Q: The target is UPF0125 protein C8261_03070, from Pseudomonadota.

Target sequence: MRVGVAYADGGRQVWLRVDVADGATALDAIERSGLLDMYPTIDLETQKVGVFGKVVQLDTALQPGDRVEVYRAIICDPTQVPRRDSDDED

Starting minibinder: PTDLERLYILLFRADMIIFERRRRNAGNVDYRALWDELQRIADSYRLSEAGRRYFNAEVRRMFRLYQ

Predicted structure:
């Protein structure tokens, strides 16, 4: 069956199409699409995925024509992360 | 859905809207009108104040990237 895989990170959008076995999961589609090779910083343990605007689990079975959406991490500007983690200020 | 799940989905939707608007108009985008449109969409998601601030900051960042 043919499914889509999409990723958007606030600067780039990638739309991929992939053929997977019937009953394949969202994880199967993501892996087969090559998305993780294109964006090695994607971490599916922390980043959510969805199908047609609903958050789903990675083991969710897909239907033909589904589009898996990999959502970007919700991150404040990394340069705003506190760099001082000691008890003393000076 | 949780506030965080709404934020994930809203940001993805905003990314796609901005991309399609830029592509359709060959980069000639009325960013003021687009900002107003995205605010109306964000209103419908009923985010927390913190979630809304995050969304607004990310939309501003995306606009700076494309201008």
């Amino acid at each position: 069956m043919r499914v889509g895989v999409a990723y958007a990170d606030g600067g780039r959008q990638v739309w991929l199409r992939v053929d997977v076995a019937d009953g394949a999961t969202a994880l199967d589609a993501i892996e087969r699409s090559g998305l993780l090779d294109m964006y090695p910083t994607i971490d599916l343990e922390t980043q959510k995925v969805g199908v047609f605007g609903k958050v789903v689990q990675l083991d969710t079975a897909l239907q033909p024509g589904d589009r898996v959406e990999v959502y970007r991490a919700i991150i404040c500007d990394p340069t705003q992360v506190p760099r001082r983690d000691s008890d003393d200020e000076d | 859905p949780t506030d965080l799940e709404r934020l994930y989905i809203l940001l993805f939707r905003a990314d796609m809207i901005i991309f399609e608007r830029r592509r359709r108009n060959a980069g000639n985008v009325d960013y003021r009108a687009l900002w107003d449109e995205l605010q109306r969409i964000a209103d419908s998601y009923r985010l927390s104040e913190a979630g809304r601030r995050y969304f607004n900051a990310e939309v501003r960042r995306m606009f700076r990237l494309y201008q």

A: Every structure and outcome here is computed by prediction, and no binding has been measured.

Q: What does F19Y do to the binder?

A: Predicted affinity is essentially unchanged, so the starting design remains the parent. Either ring at this helix 1 position rests against target Q13, and the added hydroxyl finds no hydrogen bond partner on the target. Binder Y8 also loses touch with target A73.

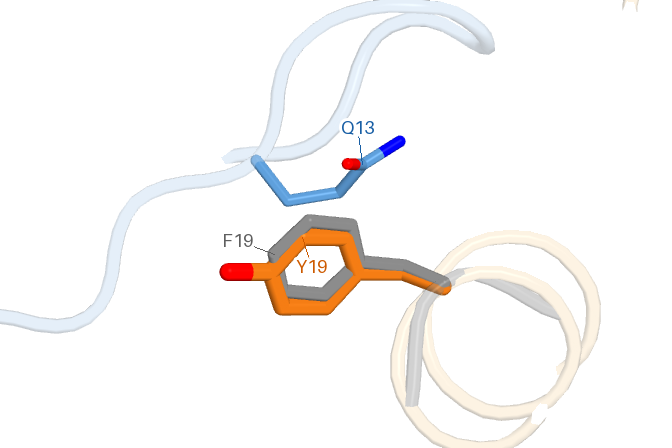
F19Y beside target Q13, with the old binder laid onto the new pose, the old side chain gray, the new one orange and target residues blue. Dashes in these pictures mark polar contacts in a single prediction; the text counts only contacts that most of the models share.

Q: And F12K/E58T?

A: This mutant is expected to be a weaker binder and is set aside. In the parent, F12 lies across target A6, A8, E69 and Y71, while E58 on helix 3 forms a salt bridge with target R72. The mutant's placement is uncertain, but losing either the flat ring or the negative charge could be responsible.

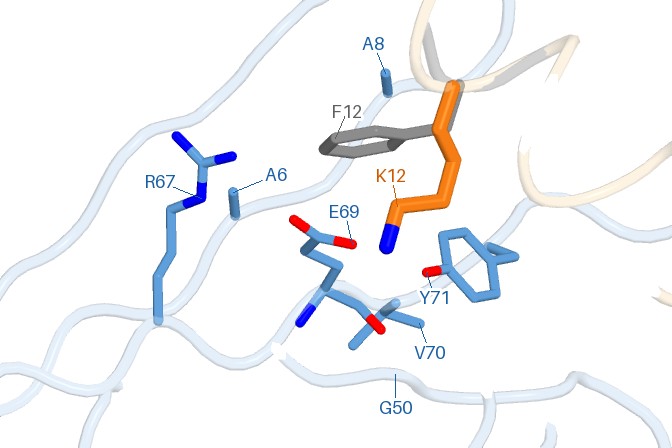
F12K laid onto the earlier pose, near target A6, A8, E69 and Y71.

Q: How does E5D/I9V fare?

A: It brings a predicted gain and becomes the parent. Binder D5 keeps the contact E5 had with target V55 and adds a salt bridge to target K48. The smaller V9 lets go of V55 but still meets target G53 and Y71. Shorter side chains may sit better here, though the two effects cannot be separated.

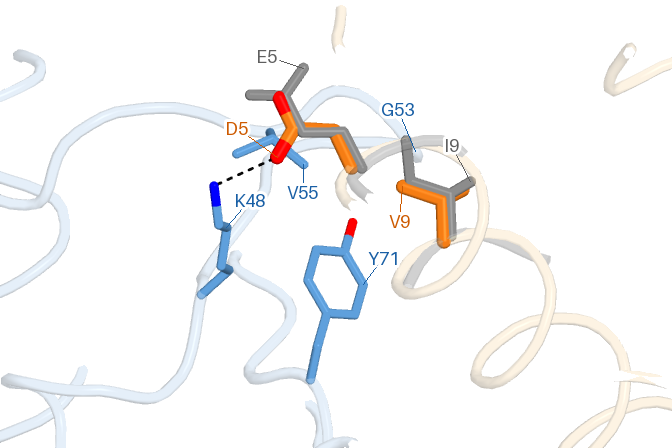
E5D and I9V with target K48, G53, V55 and Y71.

Q: What about Y8R?

A: Predicted affinity is higher, and R8 is carried forward. Like tyrosine, the arginine lies against target K48, Y71 and I74, and binder L11 shifts from target I74 to R72. Yet R8 puts a positive charge beside K48 and the D5 salt bridge disappears, so the contacts do not readily explain the gain.

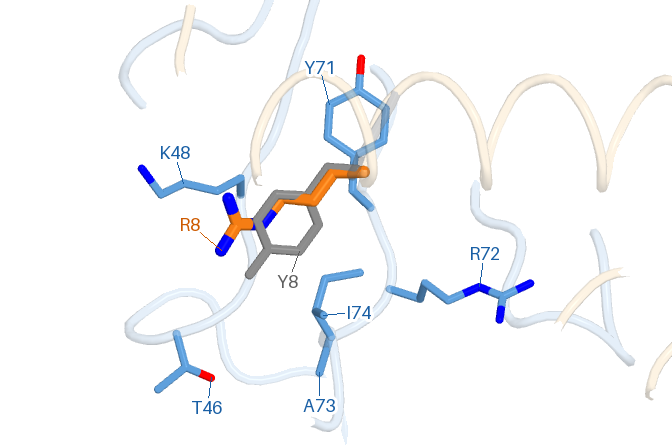
Y8R among target K48, Y71 and I74.

Q: What happens with R8Y/F19A?

A: The prediction scores it below the parent, which stays. Binder Y8 touches the same three target residues, D5 regains its bridge to target K48, L11 regains target I74, and A19 still reaches target Q13. Since Y8R helped on its own, reversing it probably hurts despite the recovered contacts.

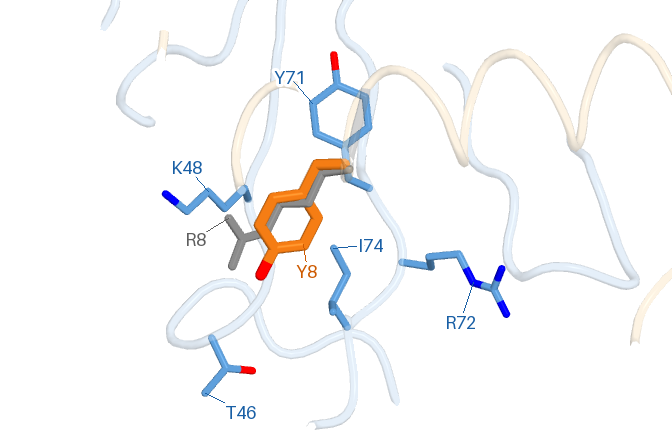
R8Y next to target K48, Y71 and I74.

Q: And D5F/M16I?

A: A large predicted loss rules it out. The parent's D5 touches target V55 and its M16 touches target Q13, but the mutant cannot be placed reliably. A bulky ring replacing a small acid may fit poorly, as may a branched side chain replacing flexible methionine.

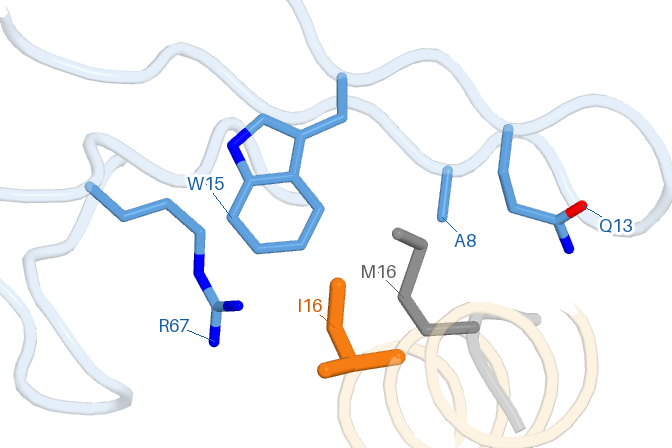
M16I near target A8, Q13 and W15.

Q: What does L11Y/D15K do?

A: It is expected to be a much weaker binder and is dropped. Binder L11 leans on target R72, while D15 touches target A8, hydrogen bonds to the G10 backbone and pairs with R72. No trustworthy arrangement emerges for the mutant. Lysine might repel R72, and tyrosine might crowd it.

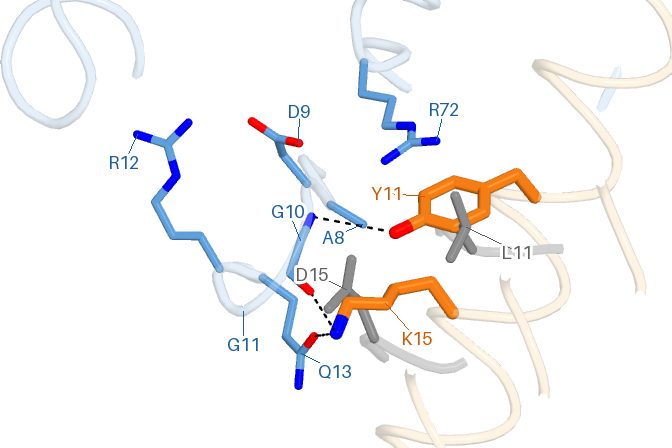
L11Y and D15K by target A8 through Q13 and R72.

Q: How about D5T/E58Q?

A: Predicted affinity is far lower, so the parent is kept. Binder T5 only grazes target V55, and Q58 hardly reaches target R72. Binder R8 is no longer near the charge of target K48, but that does not rescue it. Both mutations remove an acid, and the lost salt bridge at position 58 is a plausible cause.

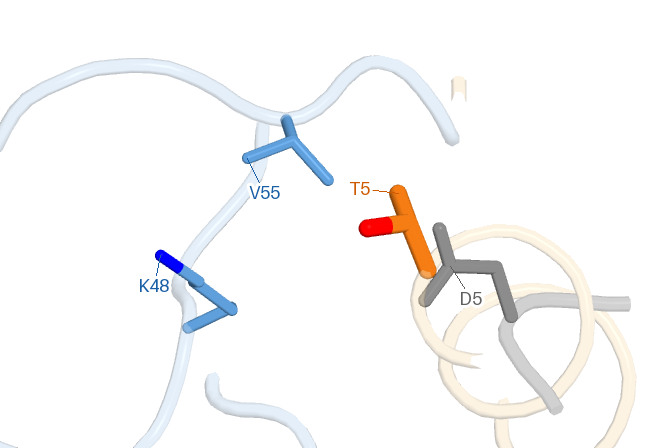
D5T with target K48 and V55.

Q: What comes of L7E/F12I/F19Y?

A: The modelled mutant scores far below the parent and is discarded, with no dependable binding position. Binder L7 had covered target I74, a greasy partner poorly suited to glutamate, and isoleucine lacks the broad face F12 laid on the target's strands. F19Y was neutral alone, so suspicion falls on the other two.

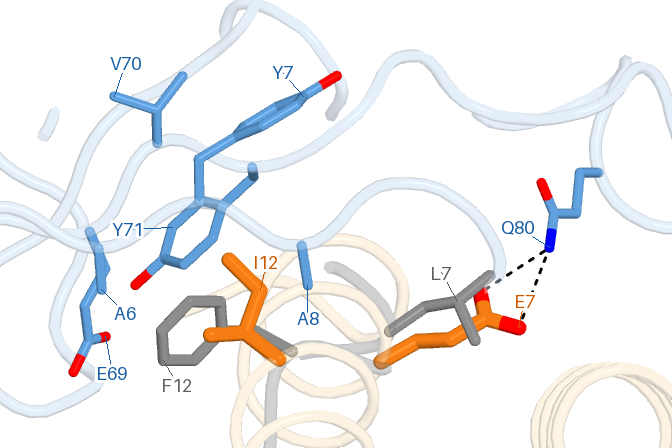
L7E and F12I with target A6, Y7, A8, E69, Y71 and Q80.

Q: And D5R/M16Q/E58D?

A: This is a steep predicted loss, and the parent stands. The parent's contacts here are with target V55, Q13 and R72, respectively, while the mutant's are unresolved. Binder R5 would add positive charge near target K48, Q16 is more polar than methionine, and D58 may be too short for R72.

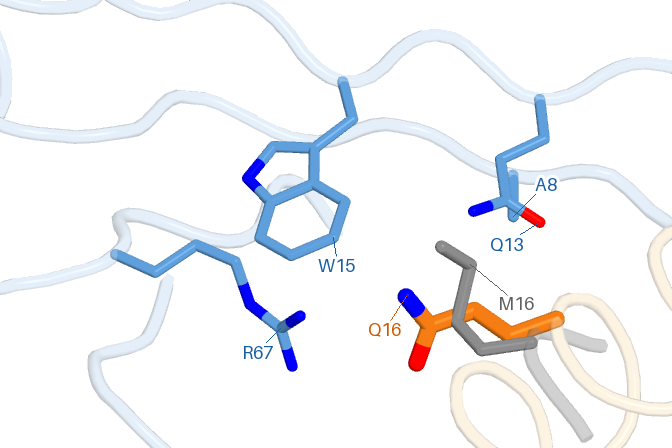
M16Q near target A8, Q13 and W15.

Q: What about R8E/F12Y/Y54V?

A: Much weaker binding is expected, so none is retained. An acid at binder position 8 might seem to suit target K48, but it replaces the favored arginine. Y12 adds a hydroxyl to a central contact, and V54 removes a tyrosine that touches target I74 and hydrogen bonds to the I75 backbone. Without a credible model of the complex, blame cannot be assigned.

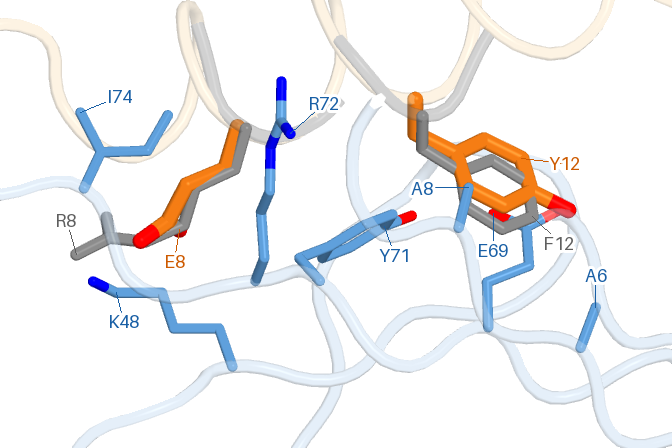
R8E and F12Y with target A6, A8, K48, E69, Y71 and I74.

Q: How does A50Y/A57R fare?

A: It is expected to be a stronger binder and takes over as parent. Neither helix 3 alanine had a lasting hold on the target. Now Y50 hydrogen bonds to the backbone of target D77 and rests against Q80, while R57 stays unengaged. Binder D5 also recovers its bridge to target K48. The tyrosine's reach is the likelier explanation, though it is not tested alone.

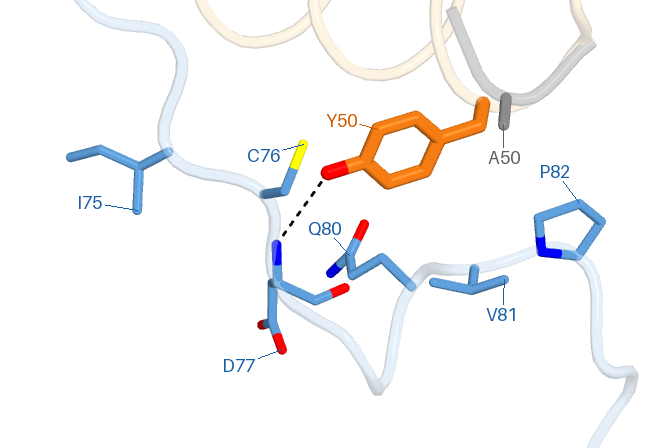
A50Y alongside target I75, C76, D77, Q80, V81 and P82.

Q: And F19V/Y54M?

A: Predicted affinity is lower, and the parent is unchanged. Binder V19 still meets target Q13, and M16 picks up target W15. But M54 merely brushes target I74 and I75, and the hydrogen bond to the I75 backbone is gone. That suggests a need for tyrosine's ring and hydroxyl.

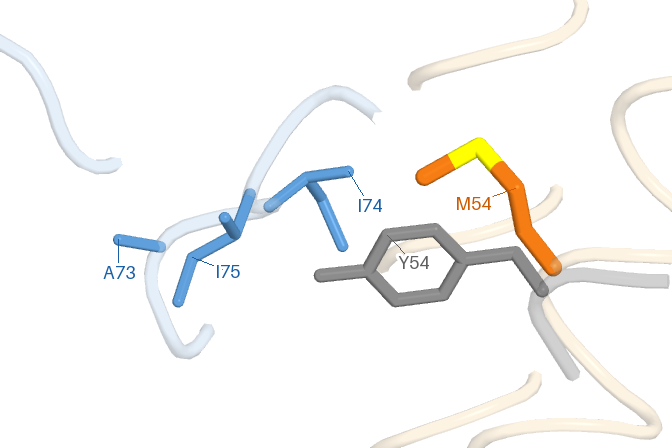
Y54M beside target A73, I74 and I75.

Q: What does V9H/F12W/Y50T do?

A: It gives a large predicted loss and is left behind. Binder H9 keeps target G53 and Y71, but W12 holds only target E69 and Y71, losing A6, Y7 and A8. T50 gives up target D77 and Q80. The D5 salt bridge also breaks, although binder L4 gains target I74. Tryptophan may be too big for its site and threonine too short.

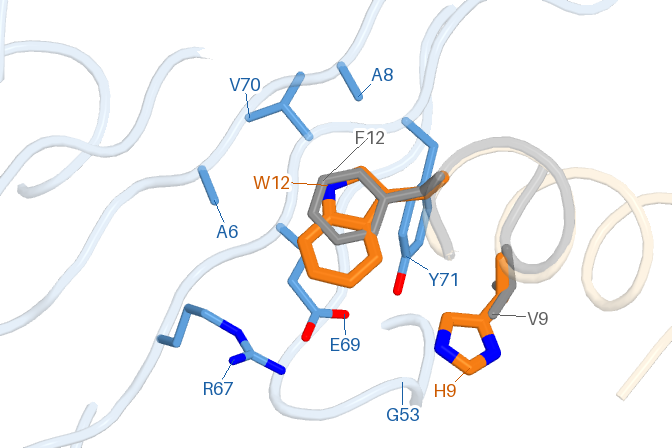
V9H and F12W with target A6, A8, G53, E69 and Y71.

Q: How about D15Q/F19A/N28K?

A: It scores above the parent in the prediction and replaces it. Binder Q15 gives up the salt bridge to target R72, keeps the hydrogen bonds to target G10 and Q13, and adds others to the D9 and R12 backbone. Unlike aspartate, its amide can donate as well as accept, which probably suits this loop. Binder A19 still touches Q13, E58 nestles against R72, and K28, in a binder loop, makes no consistent target contact. No single mutation can be credited for certain.

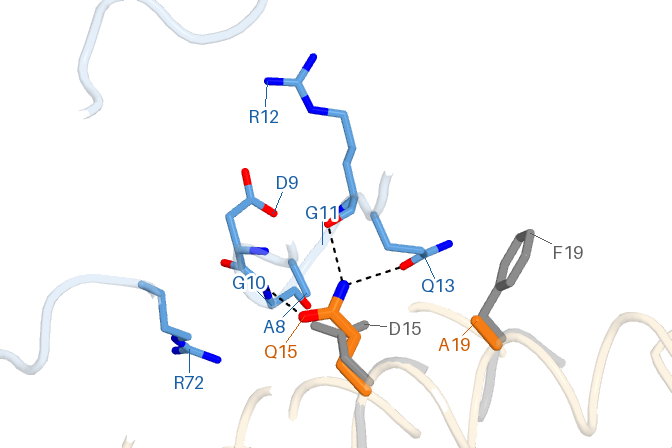
D15Q and F19A with target A8 through Q13 and R72.

Q: And L11Y/R53K?

A: Predicted affinity is much lower, so it is not adopted. Binder Y11 and Y54 each gain a hydrogen bond to target R72, while K53 loses the faint contact R53 had with target V81. Binder Q15 gains a bond to the target A8 backbone but loses those to R12 and Q13. Both mutants carrying L11Y fare badly, so the larger ring may disturb this region.

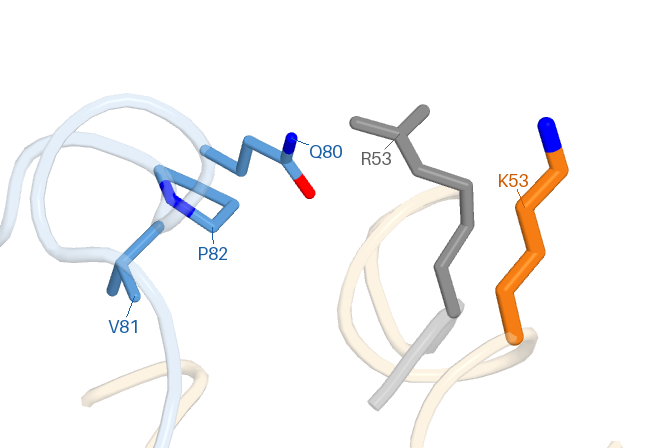
R53K near target Q80, V81 and P82.

Q: Which design is best overall?

A: The one carrying E5D/Y8R/I9V/D15Q/F19A/N28K/A50Y/A57R, which is predicted to bind far better than the start and has a confidently modelled interface.

Final sequence: PTDLDRLRVLLFRAQMIIAERRRRNAGKVDYRALWDELQRIADSYRLSEYGRRYFNREVRRMFRLYQ

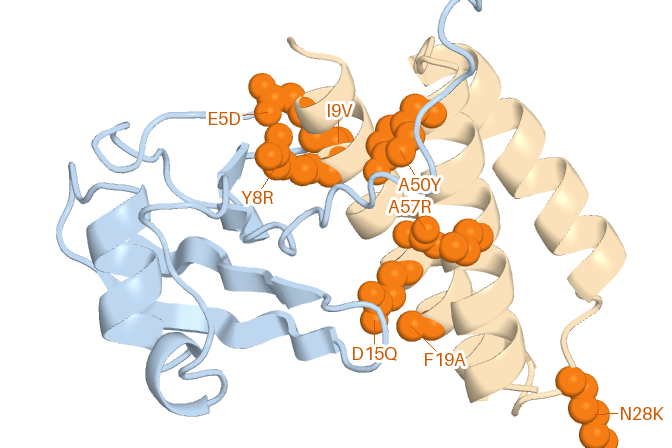
The final complex, with the target pale blue, the binder pale orange and side chains that differ from the start as orange spheres.

Q: What does this target want from a binder?

A: On binder helix 1, the predictions favor phenylalanine at 12, spanning target A6, Y7, A8, E69 and Y71, and glutamine at 15, hydrogen bonding to the neighboring target loop. They favor aspartate at 5 and arginine at 8 near target K48, a compact valine at 9 against target G53 and Y71, and leucines at 7 and 11 against target I74 and R72. Methionine at 16 stays beside target Q13, while position 19 appears not to need a ring.

On helix 3, they favor tyrosines at 50 and 54, whose hydroxyls can reach the backbone of target D77 and I75, and glutamate at 58, paired with target R72.

They disfavor replacing binder F12, Y54 or E58, removing the acid at 5, and placing tyrosine at 11 or lysine at 15. These warnings come from combined mutations, and only the gain from Y8R is isolated.